# An Antibody Against a Kangiella ACT Domain Protein

Our target was a CASTOR ACT domain-containing protein from Kangiella, or possibly one domain of it. The site was rich in acidic residues, with hydrophobic side chains among them.

Target sequence: MDKKPHLKLLDAQFDVHRLLSMTDLEDLQGSWFLSSTDEELSLVCEAINRDLLKDTVQKSELGWRAIKVAGPLDFNLTGIIAGISQVLAEAEIPIFVVSTFDTDYVLVKERKLAEALVVLKKAGYVFV

Starting antibody Fv: VH: QVQLQESGPGLVKPSETLSLTCTVSGFLVGLYQLHWVRQAPGKGLEWLGVIYVFGKTNYNTPFTSRLTISVDTSKNQFSLKLSSVTAADTAVYYCARKLSFGSLHWGQGTLVTVSS VL: EIVLTQSPDFQSVTPKEKVTITCRASQSVGSFLHWYQQKPDQSPKLLIKHASKLQSGIPSRFSGSGSGTDFTLTINSLEAEDAATYYCQQSDKLPITFGQGTKLEIK

Modelled complex:
Amino acid sequence: MDKKPHLKLLDAQFDVHRLLSMTDLEDLQGSWFLSSTDEELSLVCEAINRDLLKDTVQKSELGWRAIKVAGPLDFNLTGIIAGISQVLAEAEIPIFVVSTFDTDYVLVKERKLAEALVVLKKAGYVFV
Amino acid sequence: QVQLQESGPGLVKPSETLSLTCTVSGFLVGLYQLHWVRQAPGKGLEWLGVIYVFGKTNYNTPFTSRLTISVDTSKNQFSLKLSSVTAADTAVYYCARKLSFGSLHWGQGTLVTVSS
Amino acid sequence: EIVLTQSPDFQSVTPKEKVTITCRASQSVGSFLHWYQQKPDQSPKLLIKHASKLQSGIPSRFSGSGSGTDFTLTINSLEAEDAATYYCQQSDKLPITFGQGTKLEIK
Repeated sequence: MDKKPHLKLLDAQFDVHRLLSMTDLEDLQGSWFLSSTDEELSLVCEAINRDLLKDTVQKSELGWRAIKVAGPLDFNLTGIIAGISQVLAEAEIPIFVVSTFDTDYVLVKERKLAEALVVLKKAGYVFV
Repeated sequence: QVQLQESGPGLVKPSETLSLTCTVSGFLVGLYQLHWVRQAPGKGLEWLGVIYVFGKTNYNTPFTSRLTISVDTSKNQFSLKLSSVTAADTAVYYCARKLSFGSLHWGQGTLVTVSS
Repeated sequence: EIVLTQSPDFQSVTPKEKVTITCRASQSVGSFLHWYQQKPDQSPKLLIKHASKLQSGIPSRFSGSGSGTDFTLTINSLEAEDAATYYCQQSDKLPITFGQGTKLEIK
């Protein structure tokens, strides 16, 4: 399929954290993504949680904006992230990707957001 | 319900090693930031140290040469060892789990007396 | 390290009156200051977190305020069971430090 998905820019600013410990997940506000491996605890969450996490964080990359791929993605689809990533890479815009059961989120630094929107729209992506 | 319970000998001889265990329920020790705090009789609270999720520790400066904090994930316990104790180490010892914003959830406390 | 100084060290108070306890930090801790109640032979109990957030299960007569270096714990309409020692704690920087405590007695 060569159909481009619709994209949605989320209103919130996000941060990427490497955690020193698990946090009480019920206290987090807004959207968040948690990854736990043998080597790290990683939390992507809205910037409103910075104070809550201050003594839990080892290091962070602050100030991202999230571009959500609209609608649930079929697991059989190919090339969705590859297409988006290629457009942003050609513009030399670094990304951070989070995938969920239903869809993908492409994060770009706030300072690069305006440029990212321009190049994606020029490539034919529709923002809803 | 999160619970922490300290255990160990109530009496330790000078120059020996004080050894305490904190047994927890309601959470996994391997995933949370865990602290030891003590309180000498009639005195204020003194932070001893912390152990982080992958075993890294940070000890209060006066204790860096004498203190060891460790975790046993198979028993859901963490422990404190304080070597070369003196009467000044007599205190109630608390284990604690860090909460959001950096407040603490405390164990019951156990008195350790250092005396000959 | 950050020194926390509480005032007063001791206060004897009549039931139903308002009590104010202060905590001053030697440098700014933002809002990373917490309040505990400790009764004899008991562990500290969290009352207020992050300067002003009432902990679940704590009576609404307790409140906290302040930021930076100056913080206040207020007990409106004091009750007999509030006789205890109160501590502030900062979490802005290691080592974690506590105020020297404020002992409240009920007349």

I'll mark antibody residues HC or LC, for heavy or light chain, numbered sequentially along each. Every structure and binding effect here was a computed best guess, and none was measured.

At the start, the first two heavy-chain CDR loops met target L20 to M22 and D38 to L41. CDR-H3 reached from target D24 and D27 across to the stretch from D51 to T56, where the light chain joined in. Each candidate was made from the working design, the best so far, and compared with it.

## CDR-H2 and the center of CDR-H3

The first candidate, HC Y52W, was flagged in the prediction as probably looser than the starting design. The tyrosine had rested against target L20. Tryptophan may have been too bulky there, but the complex could not be modelled reliably enough to tell.

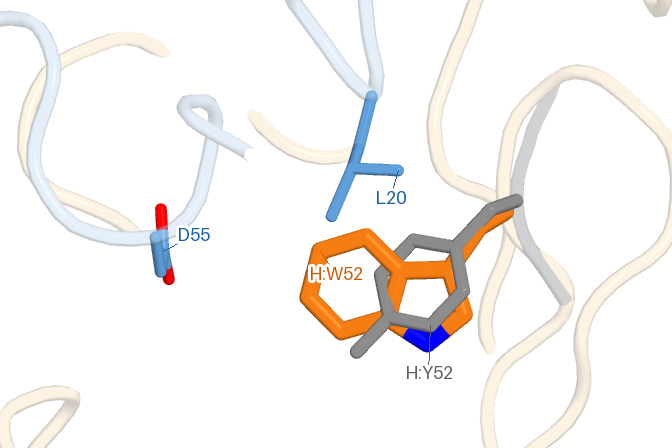
HC Y52W near target L20 and D55, with the old side chain gray, the new one orange and target residues blue. Each close-up shows one of several predicted models, with close polar atoms joined by dashes; only those that persist from model to model count as bonds in the text.

With HC S100M included, the antibody was expected to underperform the working design badly. Serine had hydrogen-bonded to target D27 and touched L52. Methionine gave no trustworthy structure, but it lacked the hydroxyl and needed more room.

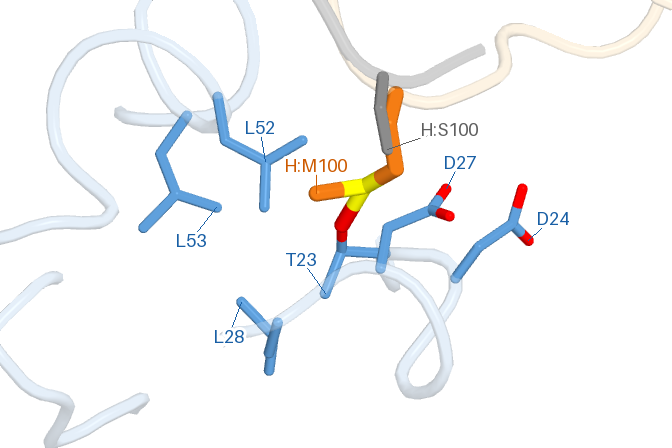
HC S100M among target T23, D24, D27 and L52.

HC L99G made predicted binding stronger, and it was carried forward. Both leucine and glycine only grazed target D24, so the changes lay elsewhere. HC S100 gained a hydrogen bond to target T23, and HC Q33 traded its bond with target D55 for one with S21. Removing the side chain perhaps let the loop settle more comfortably.

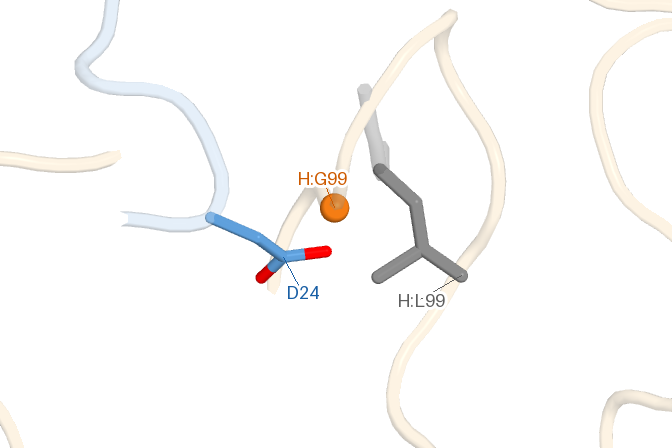
HC L99G beside target D24.

Judged against this new working design, HC R97Y greatly diminished modelled binding. Arginine had formed a salt bridge with target D24, whereas tyrosine found no lasting partner. HC S100 also lost bonds to target T23 and the D24 backbone, suggesting that the charge pair supported its neighbors.

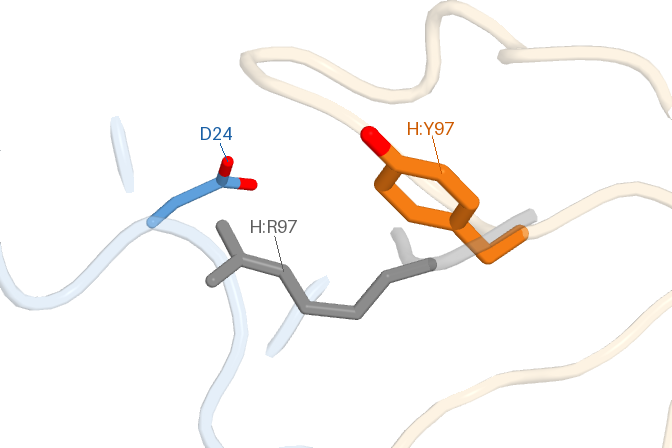
HC R97Y beside target D24.

Once HC S100F was made, the predicted grip was far looser. By now the serine was hydrogen-bonding to target T23, D24 and D27. The candidate's placement was uncertain, but a large nonpolar ring presumably suited that polar cluster poorly.

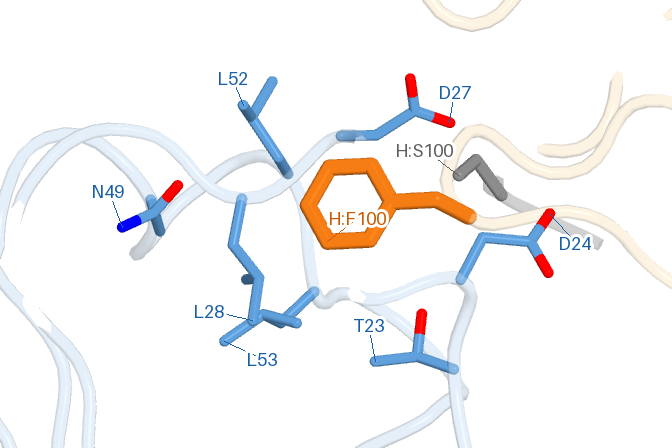
HC S100F among target T23, D24, D27 and L52.

HC K98N was flagged as a probable gain in computed affinity, and it joined the working design. Lysine had paired with target D55 and leaned on T56; asparagine instead hydrogen-bonded to the backbone of target M22. HC Q33 also recovered its bond to the target D55 backbone. A short, neutral amide apparently fitted well enough to outweigh a lost salt bridge.

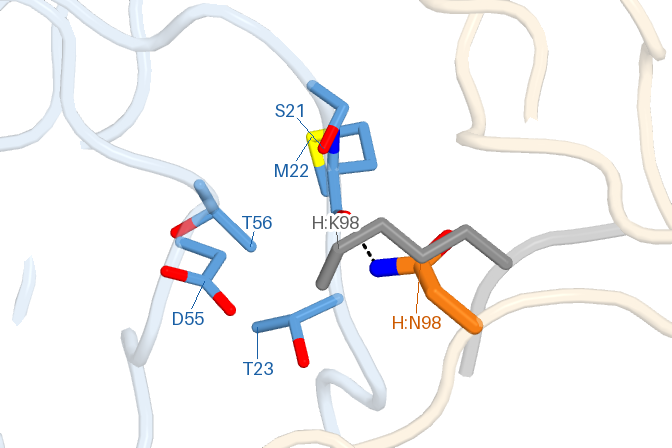
HC K98N with target S21, M22, T23, D55 and T56.

With HC F101Y included, the antibody was expected to track the working design closely, so phenylalanine stayed. Either ring lay against target D51 and L52, with the same backbone hydrogen bond to L52. The added hydroxyl found no evident job.

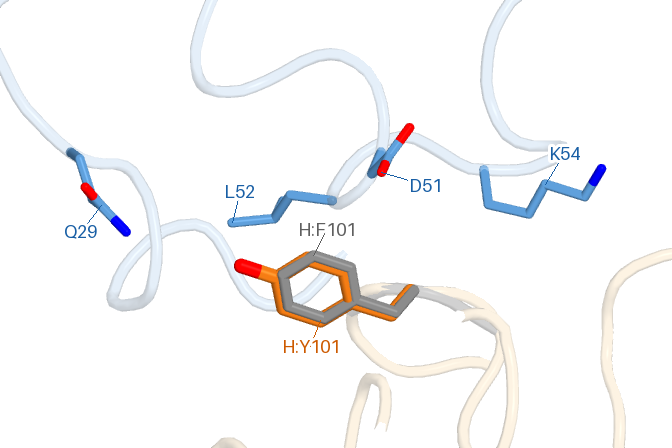
HC F101Y near target D51, L52 and K54.

HC R97Y, tried again with HC N98 in place, made predicted binding weaker. The penalty was smaller this time, but the salt bridge to target D24 again disappeared, and tyrosine made no stable contact in exchange.

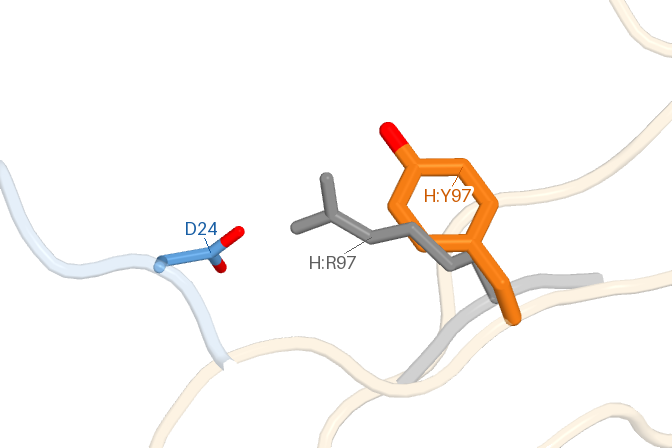
HC R97Y shown with target D24.

Judged against the working design, HC G99E sharply reduced modelled binding. Glycine had merely brushed target T23 and D24. Glutamate brought a negative charge close to that aspartate, and HC H105 lost its hydrogen bond and packing there. Repulsion was the likely cause.

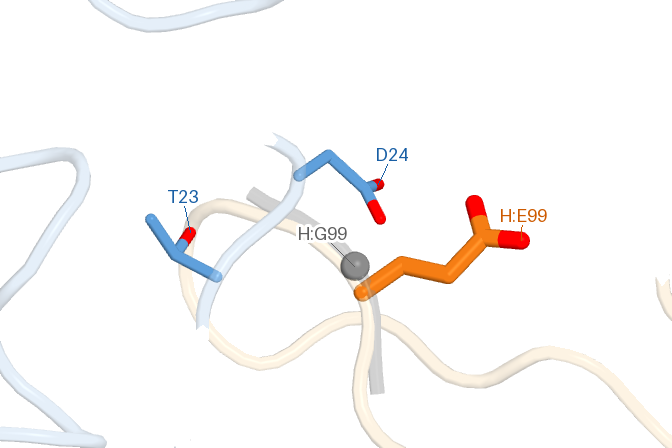
HC G99E beside target T23 and D24.

## CDR-H1 and the light chain

Once HC Q33S/G99L and LC F32R were made together, the expected grip was much looser. HC S33 lost glutamine's hydrogen bonds to target S21 and D55, while HC L99 pressed against target D24. At LC 32, where phenylalanine had lain against target D51 and K54, arginine formed salt bridges with D51 and D55 but approached the positive K54. The new charge pairs did not rescue the combination, and no single substitution could be blamed.

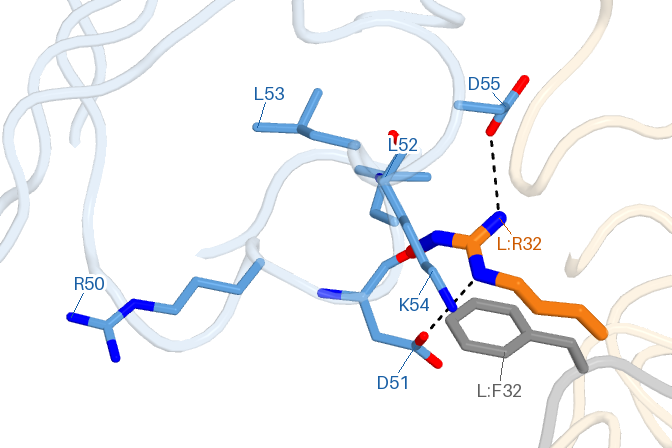
LC F32R near target D51, K54 and D55.

HC L31I was flagged as probably looser in the prediction. Like leucine, isoleucine touched target M22 and shared a backbone hydrogen bond with it. HC S100 lost a bond to target T23, but the local contacts did not explain the decline.

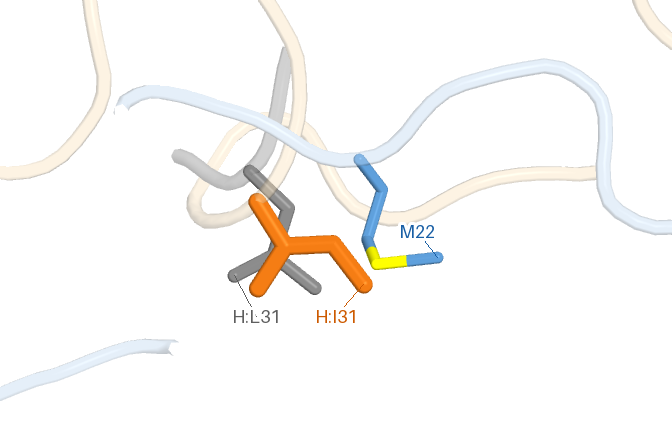
HC L31I beside target M22.

With HC R97E and LC K49N/S91Q included, the antibody was predicted to fall far short of the working design. HC R97 had paired with target D24, and the framework residue LC K49 with target D27, while LC S91 had scarcely reached target K54 and D55. No dependable structure emerged. Removing two positive charges and adding a negative one plausibly hurt on this acidic surface, though the effects could not be separated.

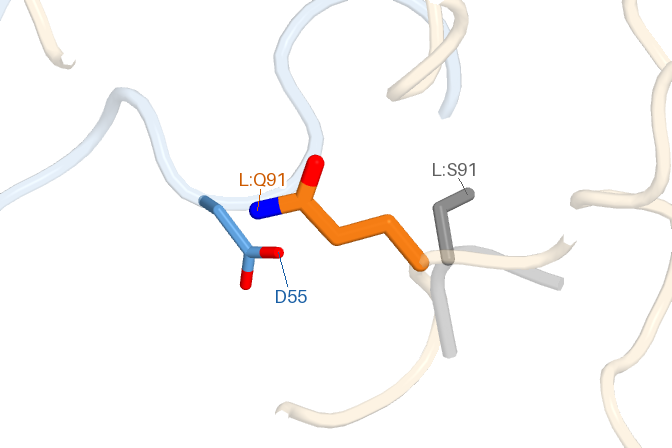
LC S91Q near target D55, with the candidate laid onto the earlier design's pose.

## CDR-H3 and the neighboring loops

HC F101L made computed binding much weaker. Leucine still touched target L52 and gained a hydrogen bond to D55, but lost the packing on D51 and the backbone bond to L52. LC H50 also let go of target D51. Since tyrosine had been tolerated, an aromatic ring seemed important for holding this corner together.

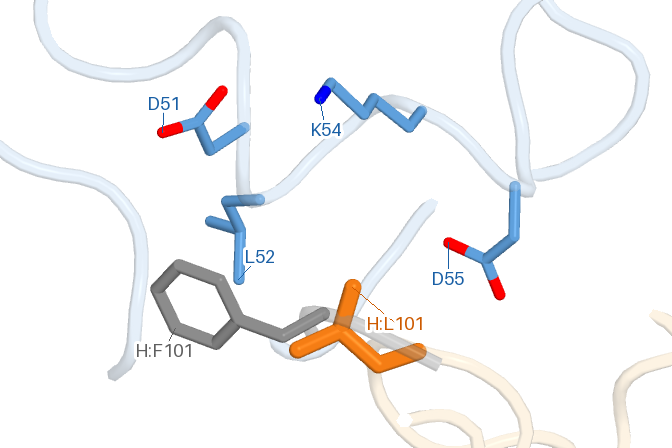
HC F101L with target D51, L52, K54 and D55.

Judged against the working design, HC N98D greatly lowered predicted affinity. The hydrogen bond to the target M22 backbone gave way to one with S21. Because the side chains were nearly the same shape, the probable trouble was negative charge near an already acidic surface.

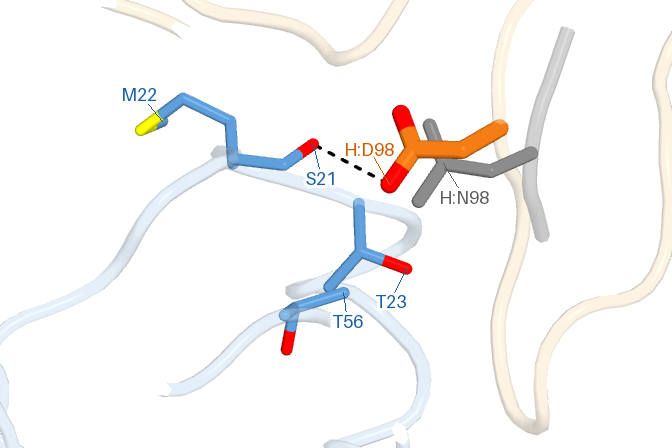
HC N98D among target S21, M22, T23 and T56.

Once HC L31F/Q33E and LC F32Y were made, the modelled grip loosened. HC F31 kept the contacts with target M22 and also reached L41. HC E33 held on to target S21 but lost the bond to the D55 backbone, perhaps because glutamate lacked glutamine's donor group. LC Y32 exchanged packing on target D51 for a hydrogen bond to its backbone. Which change cost the most remained unclear.

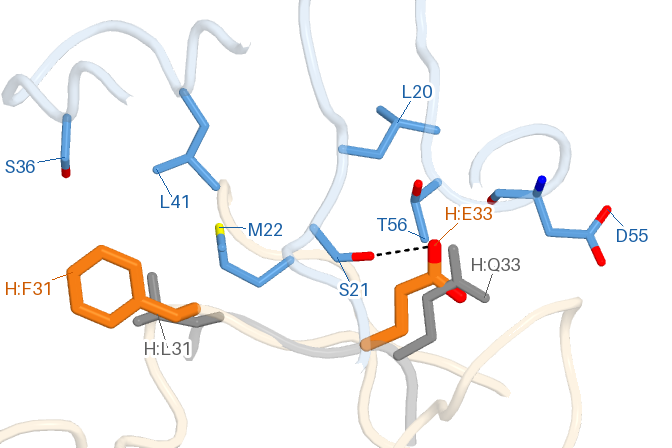
HC L31F/Q33E with target S21, M22, L41 and D55.

HC Q33A/K56L/F101Y was flagged by the prediction as probably tighter, and all three substitutions were kept. HC A33 gave up glutamine's side-chain contacts and bonded to target S21 through its backbone. HC L56 settled against target L20, where lysine had made no consistent contact, and HC Y101 preserved phenylalanine's interactions. Target L20 also gained packing from HC Y52 and a backbone bond from HC V53, although HC N98 lost its bond to target M22. Better burial of target L20 was a plausible explanation, but only the tyrosine had been tried alone, with no clear effect, so the credit belonged to the set.

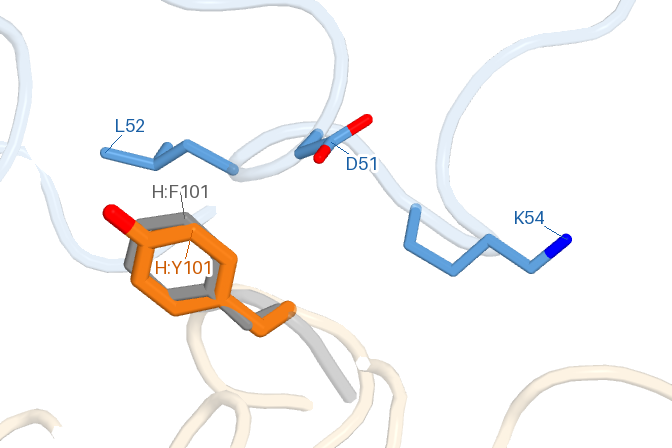
HC F101Y with target D51, L52 and K54.

With HC S100R included, the antibody was expected to trail this working design by a wide margin. Arginine replaced serine's hydrogen bonds to target D24 and D27 with salt bridges to D24, E26 and D27. Yet HC Y101 lost its backbone bond to target L52, and HC H105 its bond to target D24. As with methionine and phenylalanine, size was a likely problem, even with a complementary charge.

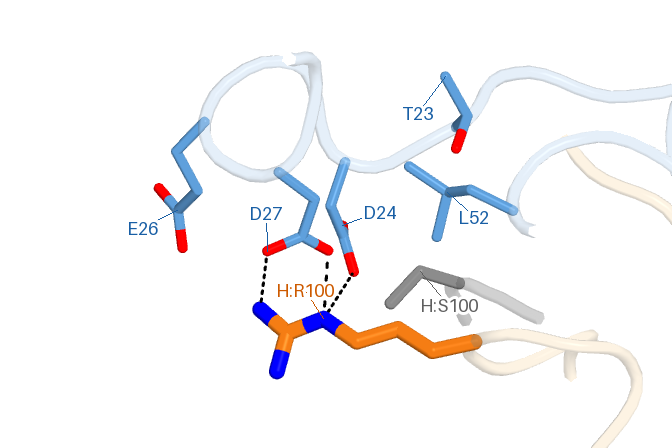
HC S100R among target D24, E26, D27 and L52.

## The whole interface

The best design carried HC Q33A/K56L/K98N/L99G/F101Y with an unchanged light chain. It was predicted to bind far better than the start, and its interface was modelled with confidence.

Final sequence: VH: QVQLQESGPGLVKPSETLSLTCTVSGFLVGLYALHWVRQAPGKGLEWLGVIYVFGLTNYNTPFTSRLTISVDTSKNQFSLKLSSVTAADTAVYYCARNGSYGSLHWGQGTLVTVSS VL: EIVLTQSPDFQSVTPKEKVTITCRASQSVGSFLHWYQQKPDQSPKLLIKHASKLQSGIPSRFSGSGSGTDFTLTINSLEAEDAATYYCQQSDKLPITFGQGTKLEIK

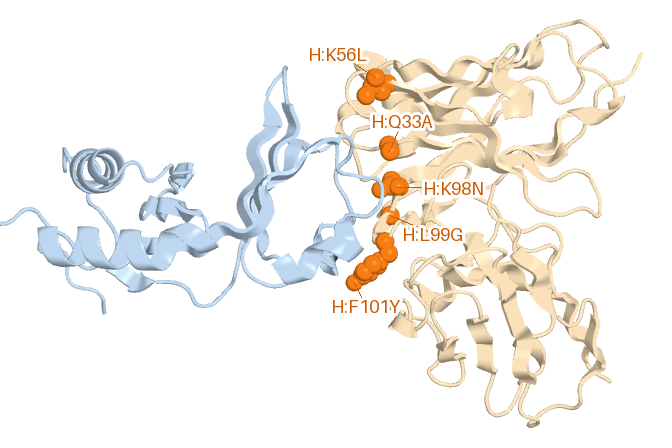
The final complex, with the target pale blue, the antibody pale orange and side chains that differ from the start as orange spheres.

So what did this target want? Around target D24 and D27, the predictions favored a positive arginine at HC 97 and a small, hydrogen-bonding serine at HC 100, accompanied by HC H105 and LC K49. In between, they preferred neutral asparagine at HC 98 and glycine at HC 99.

Against target D51 and L52, they favored an aromatic ring at HC 101, with LC F32, H50 and D92 covering target D51 and K54. Beside target M22, leucine did better than isoleucine at HC 31. Target L20 ended up surrounded by HC Y52, V53 and L56, with that leucine and the small HC A33 supported only as part of a combination.

The predictions argued against bulk at HC 100, acids at HC 98 or 99, and losing either the HC 97 charge or the HC 101 ring. Even on this acidic site, they did not reward extra salt bridges that came at the expense of neighboring contacts.